Designing a minibinder against a Strongyloidea RNA-directed DNA polymerase

The surface this binder covers is a stretch of largely hydrophobic strands and loops, bordered by helices that carry both aromatic and basic side chains. It belongs to an RNA-directed DNA polymerase from Strongyloidea, and the sequence shown may be just one domain of that enzyme.

Target sequence: MKLKASKCEFARKEIKFLGFVLSKEGIRPNPEKTRAIDDYPTNRNPTDIKAFLGICSFFRRFVHNFAAIASPLTALTKKDAPFIWTAECEDAMRRLKEALTTAPILVAPTLGLPFVIETDSCGKAVAGVLKQEQDEHLKVIAYASRTLNVHESRYPAIELEALGVVFAVQKFRPYIDGAQCTVITDHAPLKALLHRKDLTGRLTKPGKANVVCDTLSRHPPQVNATQTGTNTESTIDLSSPDIIDSIKEEQNKTPWIASYKQAIENDEPNPYVRDYIILNGILYKLPEKVYQDPQIILPEDSDIKNTHQASA

Starting binder, 71 residues: MYKEILRRLKEVAKRPRDEESRKELLEILREAIKINDPEFFEDIFFFAFQFYFQEYLEPLIEIYEEFERLR

The two are predicted to dock like this:
Amino acid sequence: MKLKASKCEFARKEIKFLGFVLSKEGIRPNPEKTRAIDDYPTNRNPTDIKAFLGICSFFRRFVHNFAAIASPLTALTKKDAPFIWTAECEDAMRRLKEALTTAPILVAPTLGLPFVIETDSCGKAVAGVLKQEQDEHLKVIAYASRTLNVHESRYPAIELEALGVVFAVQKFRPYIDGAQCTVITDHAPLKALLHRKDLTGRLTKPGKANVVCDTLSRHPPQVNATQTGTNTESTIDLSSPDIIDSIKEEQNKTPWIASYKQAIENDEPNPYVRDYIILNGILYKLPEKVYQDPQIILPEDSDIKNTHQASA
Amino acid sequence: MYKEILRRLKEVAKRPRDEESRKELLEILREAIKINDPEFFEDIFFFAFQFYFQEYLEPLIEIYEEFERLR
Repeated sequence: MKLKASKCEFARKEIKFLGFVLSKEGIRPNPEKTRAIDDYPTNRNPTDIKAFLGICSFFRRFVHNFAAIASPLTALTKKDAPFIWTAECEDAMRRLKEALTTAPILVAPTLGLPFVIETDSCGKAVAGVLKQEQDEHLKVIAYASRTLNVHESRYPAIELEALGVVFAVQKFRPYIDGAQCTVITDHAPLKALLHRKDLTGRLTKPGKANVVCDTLSRHPPQVNATQTGTNTESTIDLSSPDIIDSIKEEQNKTPWIASYKQAIENDEPNPYVRDYIILNGILYKLPEKVYQDPQIILPEDSDIKNTHQASA
Repeated sequence: MYKEILRRLKEVAKRPRDEESRKELLEILREAIKINDPEFFEDIFFFAFQFYFQEYLEPLIEIYEEFERLR
């Protein structure tokens, strides 16, 4: 005889189903399931690890950075991996148990309200948190993460941050598609990288993200610039609207720069502009290596750096 | 196929209390099972579950049990 717990007391209080507890406040892991995880014995072989990870992974949407936390254990399950139980493995197991026994309630999204995605990347994993302000409180809707493959784990920090944003936007598409969304990252240039049509190199494939997001940086905007003709490099502080407007004016009155901006804005296939992007109305040159910062293009006759240049 | 399923999912979510929208949700989830991408199904199922469980729990259970049998 097959017993189902799905029909208990839904109208009055909490309901237990599929290892979750359901209430008006949202969804959280069933304490009986998290206790079973907390009591799970020390792993002795790859089969034990796979069983433990399988149980934990069922609740991964409740755990910030699940893939990163689990990575020492996941590594032991790979084909031909030697089974070596390290201090890192013990710590990973302890951290997973703690994360699941203290897992937060995930609230239901409210349609019509904007979303916030916070991304985090490291050498082992990328992660995202989907949040939404409800009743003047920022609430967590879901966590997501995945491990990096061998090639991705070797990416520079800016490429990893970009990969994390693409991962999170793609993972949370059921929620954010057709909605306003803000993505919070550590790198100011990422908005431009995400809007490149031909981002097929080592970073991402942006054509699969049909979401309009506003990207914010946690750091003040200090940007490099190169003055064409002399190939002089400098650093410009974009905190002043006056300097932004001055740069835009100089670029727009310079015919070849204006032509490049028009080609990029019209999304035309043009090999000469593939190394350029537009951020906030300003043309930048992308460096040969993505881990370096883009540079503002200044015309040969620009005097902006003479007026506002302050550092090196 | 993924893009069409996501578009339809957003449309039903606009009117979550409407009976026709609820029926369409179940069709969307059944079609997602046929894609044979368990991770994608788990993502859209959790979205539907998170949004609809208070009023539409039993049909969601049936769909998940069907998914479990077929994978």

Every structure here is computed, and every verdict on binding comes from a prediction of the interface, with nothing measured.

The binder lays its third helix across the target, from R61 and K171 at one end to F17 and L18 at the other, while its first helix reaches the target's R173, D177 and L111. Each step makes an edit to the template, meaning the best design so far, and is judged against it.

Step 1. F46H changes a phenylalanine on the binder's third helix that lies against target R61 and L106. For the F46H variant, the predicted binding affinity declines, and the template stays as it is. The model no longer places the binder with any confidence, so there are no new contacts to read. Histidine is smaller and more polar, and it probably makes a poor partner for a leucine and the aliphatic stem of an arginine.

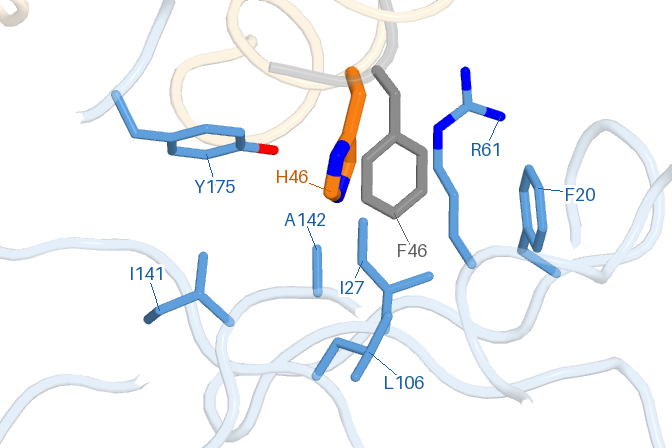
F46H laid onto the earlier design's pose near target R61 and L106, with the old side chain in gray, the new one in orange and target residues in blue. Dashes in these pictures mark polar contacts in a single prediction; some don't hold up in repeat predictions, and the text doesn't count them.

Step 2. F53V shortens a third-helix side chain that covers target L22, S23, G26 and I27. The takeaway for F53V is that predicted binding holds steady, and the edit is not kept. Valine reaches only L22, and elsewhere the salt bridge from binder E39 to target K171 drops out. Neither the full spread of the ring nor that bridge appears essential.

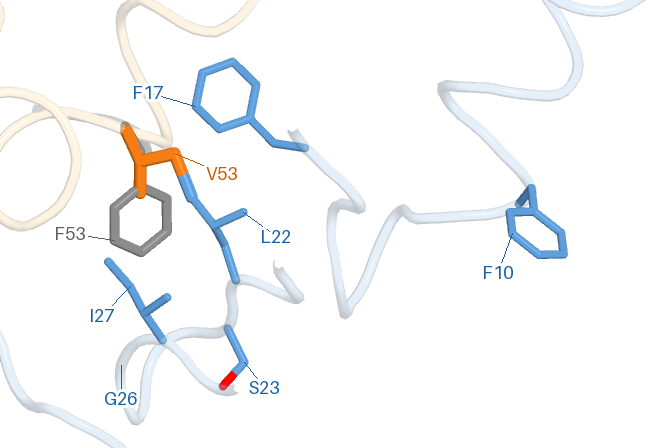
F53V with target L22, S23, G26 and I27.

Step 3. F47V replaces the third-helix ring that rests on target P174 and Y175. No effect on affinity is expected from F47V, so the template is unchanged. Valine touches the same residues, and the binder's neighbouring F46 picks up target F20. In this setting a small hydrophobic group seems able to stand in for the ring.

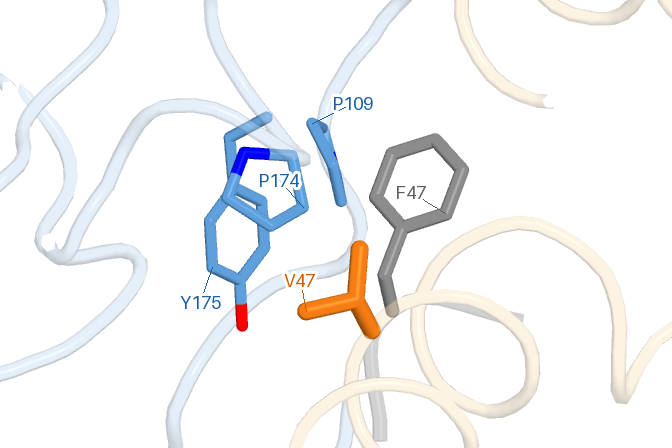
F47V beside target P109, P174 and Y175.

Step 4. F53I puts isoleucine in place of the ring over target L22, S23, G26 and I27. Grafting F53I onto the template loosens its predicted grip on the target, and the edit is dropped. No reliable pose emerges. It is tempting to blame a beta-branched residue in a helix, but valine is beta-branched too and is tolerated, so the cause remains unclear.

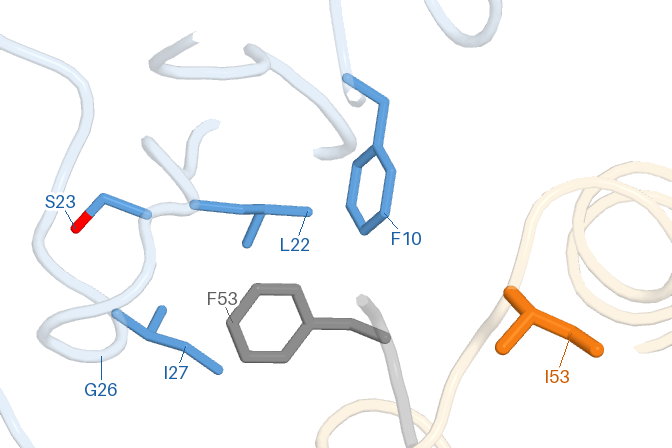
F53I laid onto the earlier design's pose, near target L22, S23, G26 and I27.

Step 5. F53L tries leucine at that position, where the phenylalanine spans target L22, S23, G26 and I27. Introduced into this binder, F53L is a neutral change for predicted binding, and the phenylalanine stays. Leucine finds no lasting contact with the target, and the bridge from binder E39 to target K171 again disappears. This suggests that position 53 contributes little through direct packing, which makes the isoleucine result harder still to explain.

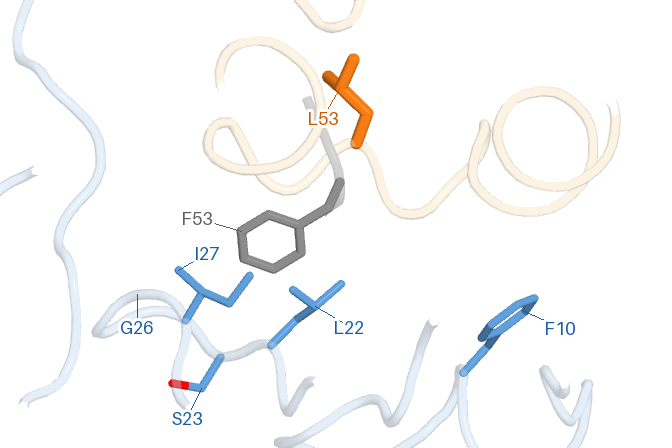
F53L with target F10, L22, S23 and I27.

Step 6. Q54M removes a third-helix amide that hydrogen bonds to the backbone of target S23. For this variant the computed affinity holds steady, and it is not carried forward. Methionine cannot make that bond and only grazes target F10, while binder K10 leaves target D177. The hydrogen bond is probably worth little, as is common where water can take over.

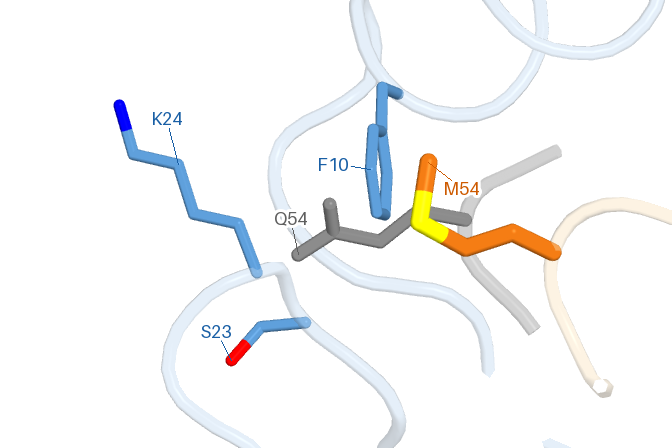
Q54M near target F10, S23 and K24.

Step 7. E58R reverses the charge of a third-helix residue that just brushes target K7. The upshot is that predicted binding stays level, so the glutamate remains. The arginine settles on nothing in the target. Position 58 seems too peripheral for its charge to matter.

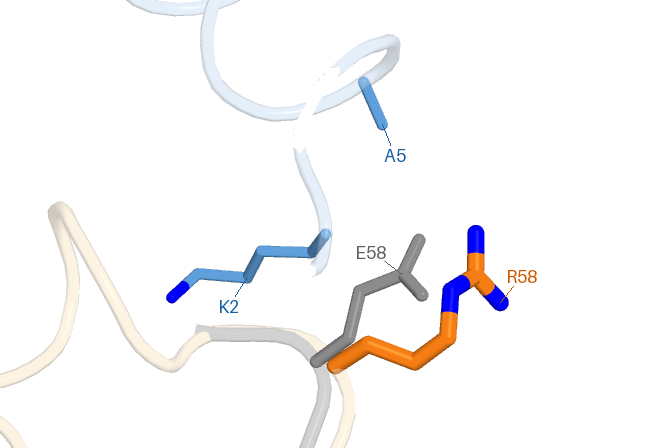
E58R near target K2 and A5, with the old binder laid onto the new pose.

Step 8. L6F moves to the binder's first helix, where the leucine leans on target R173. The predicted effect on affinity is beneficial, and L6F becomes part of the template. Phenylalanine keeps R173 and extends to target P174 and V290. A flat ring suits both an arginine side chain and the face of a proline, so the gain plausibly comes from covering this patch more fully.

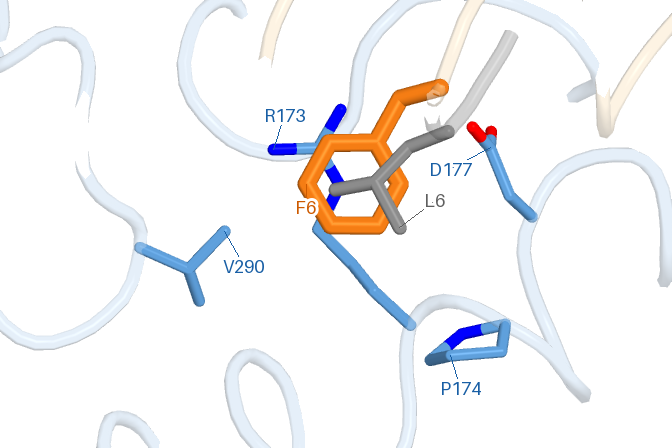
L6F with target R173, P174, D177 and V290, the old binder laid onto the new pose.

Step 9. F6W enlarges the ring that now sits against target R173, P174 and V290. Grafted onto the template, it greatly loosens the modelled grip and is discarded. Tryptophan retains only P174, and the binder shifts. Binder L57 gains target L22, but binder P16 leaves target L111, Q50 leaves target I27, and E39 loses its bridge to target K171. The indole is likely too bulky to fit without displacing the rest of the binder.

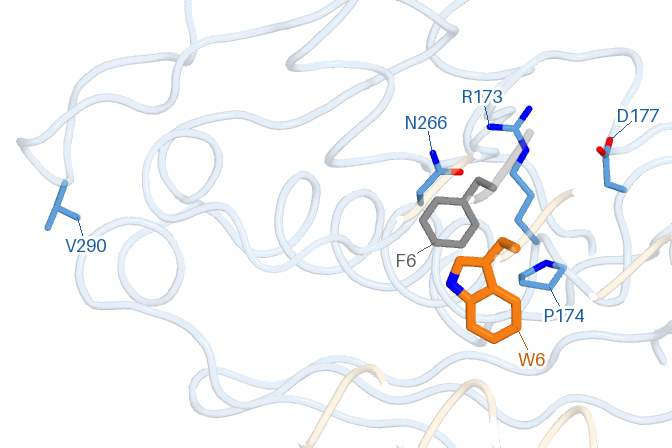
F6W beside target R173, P174 and V290.

Step 10. F51L alters a third-helix residue lying on target P109 and L111. In this binder F51L is a predicted improvement for binding, and it joins L6F in the template. Leucine touches the same residues, so the contacts do not explain the gain. A smaller, more flexible side chain may simply settle better against this loop.

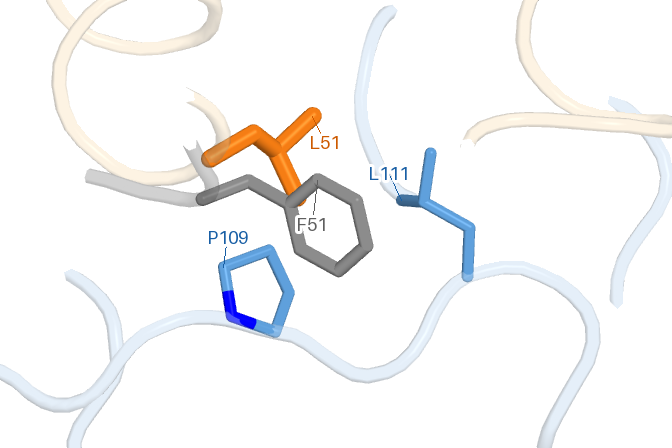
F51L against target P109 and L111.

Step 11. F49A cuts back to a methyl group the third-helix ring that contacts target F17, F20, L22 and I27. For the F49A variant, predicted affinity improves, and the template now carries L6F+F51L+F49A. Alanine hardly reaches target F17, but the binder resettles, bringing its F45 onto F17 and its F46 onto target F20 and F62. In exchange, binder I44 leaves target P174, and Q50 gives up its packing on target I27 and A108. My reading is that the large ring, for all its contacts, props the helix in a position where its neighbours pack less well.

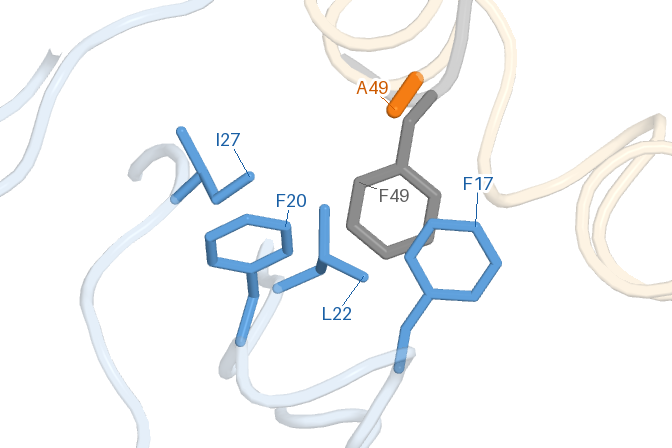
F49A with target F17, F20, L22 and I27.

Step 12. F47L swaps a ring that, in the current template, touches target L111 as well as P174 and Y175. The takeaway here is that predicted binding deteriorates, so F47 stays. Leucine keeps P174 and Y175 and trades L111 for P109. Binder Y2 and F6 gain target V290 and D177 respectively, but binder L9 and P16 come off target P174 and L111, and binder K3 approaches the like charge of target R173. Since valine is tolerated in the starting design, an aromatic is not a general requirement. Either leucine's shape fits poorly or the resettled template depends more on the ring.

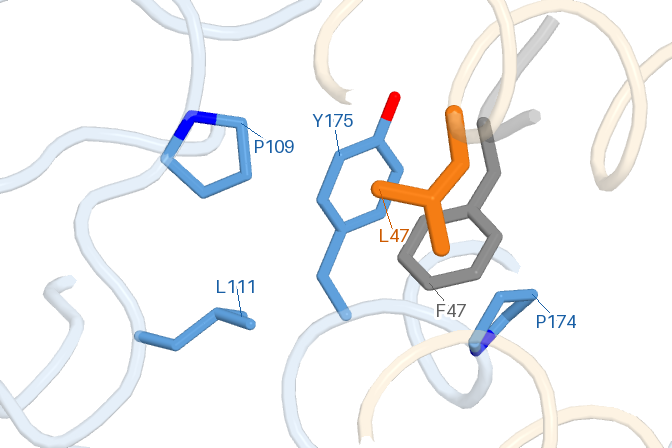
F47L among target P109, L111, P174 and Y175.

Step 13. F6H changes the first-helix ring, which at this point lies on target R173 and P174. No effect on affinity is expected, and the phenylalanine is retained. Histidine holds on to R173 alone, so the proline contact is evidently dispensable here. Set beside leucine and tryptophan, the result suggests that a flat ring of modest size matters more than hydrophobicity, although the comparisons are made on different templates.

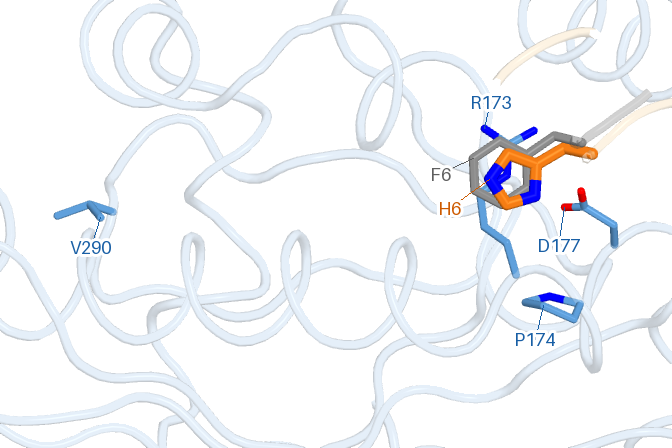
F6H near target R173 and P174.

Step 14. L57P places proline in the third helix, where leucine sits on target I15 and F17. Grafting it onto the template weakens the predicted hold, and it is set aside. Proline loses those contacts and meets target F10 instead. It also lacks the amide hydrogen needed for helical hydrogen bonding, so lost packing and a strained helix may both contribute.

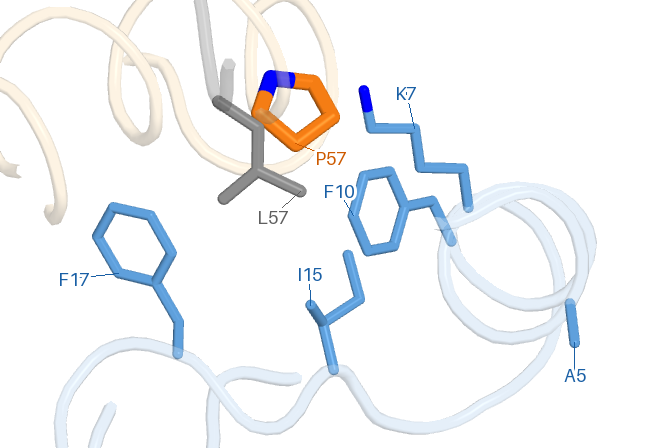
L57P with target F10, I15 and F17.

Step 15. I61E puts a charge farther along the third helix, where isoleucine contacts target F17 and L18. For predicted binding this is a neutral change, and the template keeps I61. Glutamate still lies against L18 but loses F17, while binder I44 regains target P174. The site is probably open enough for the stem to pack while the carboxylate stays in water.

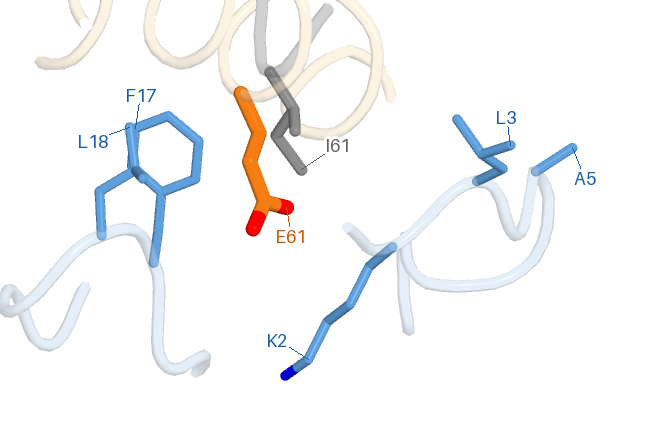
I61E beside target F17 and L18.

Step 16. K14Q neutralizes a first-helix lysine that has no persistent contact with the target. For this variant the computed affinity declines, and the edit is not adopted. Glutamine skims target L111, and the pose moves. Binder K10 now lies on L111 and hydrogen bonds to the backbone of target P174 and D177, while binder P16 and F47 lose L111 and binder L9 loses P174. The new polar contacts apparently fail to repay the lost hydrophobic packing, though why the edit moves the binder is not evident.

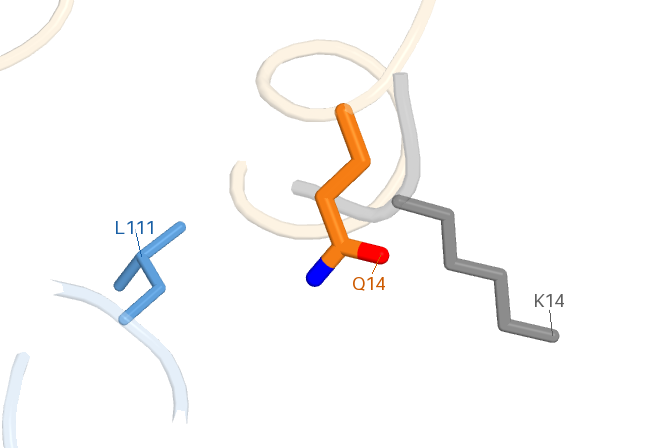
K14Q near target L111, with the old binder laid onto the new pose.

Step 17. E68D shortens an acidic side chain near the end of the third helix, which makes no stable contact with the target. The upshot is that predicted binding deteriorates sharply, and the template stands. Aspartate makes no stable contact either, yet the binder shifts. Its K10 again bonds to the backbone of target P174 and D177, its K3 nears the like-charged target R173, and its F6, L9 and P16 lose target R173, P174 and L111 respectively. Aspartate is a poorer helix former than glutamate, which may play a part, but nothing local accounts for so large an effect.

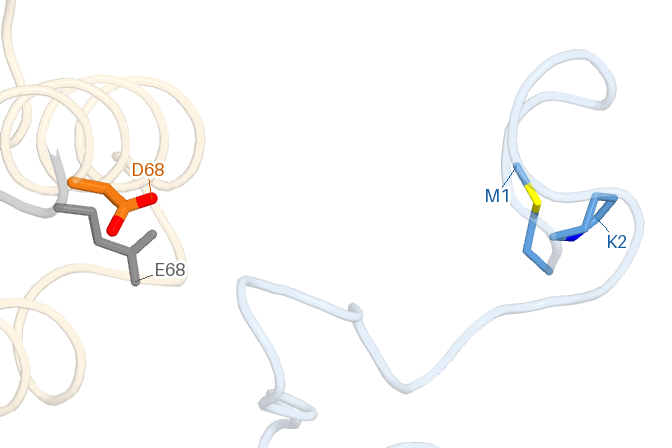
E68D near target M1 and K2.

The best design overall is the one reached at step 11, L6F+F51L+F49A. It is predicted to bind far better than the start, and its interface is modelled with confidence.

Final binder: MYKEIFRRLKEVAKRPRDEESRKELLEILREAIKINDPEFFEDIFFFAAQLYFQEYLEPLIEIYEEFERLR

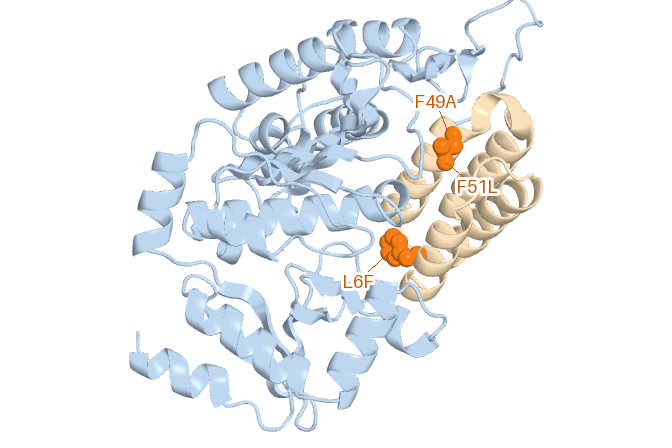
The whole final complex, with the target in pale blue, the binder in pale orange and the side chains that differ from the start as orange spheres.

For this target, the predictions favor a well-seated hydrophobic third helix with side chains of the right size. They favor phenylalanine over histidine at binder position 46, against target F20, I27, R61, F62 and L106, and a small residue at 49, which appears to let binder F45 and F46 settle in. Leucine suits 51, on target P109 and L111, and 57, on target I15 and F17. Phenylalanine is the safest choice at 47, over target L111, P174 and Y175. On the first helix, position 6 does best with a modest ring against target R173, either phenylalanine or histidine.

The modelled interface also includes hydrogen bonds from binder Q50 to target Y175 and the backbone of V107 and I141, and salt bridges from binder E39 and D43 to the basic patch of target R60, R61 and K171. No edit tests those binder residues directly. Positions 54, 58 and 61 accept the changes tried, and 53 accepts valine or leucine.

The predictions argue against tryptophan at 6, histidine at 46, isoleucine at 53, proline at 57 and, in the improved template, leucine at 47. They also favor keeping binder K14 and E68, although neither holds the target directly. Several variants predicted to bind more weakly lose the contact between binder P16 and target L111, often along with that of binder L9 on target P174, so this packing looks worth preserving.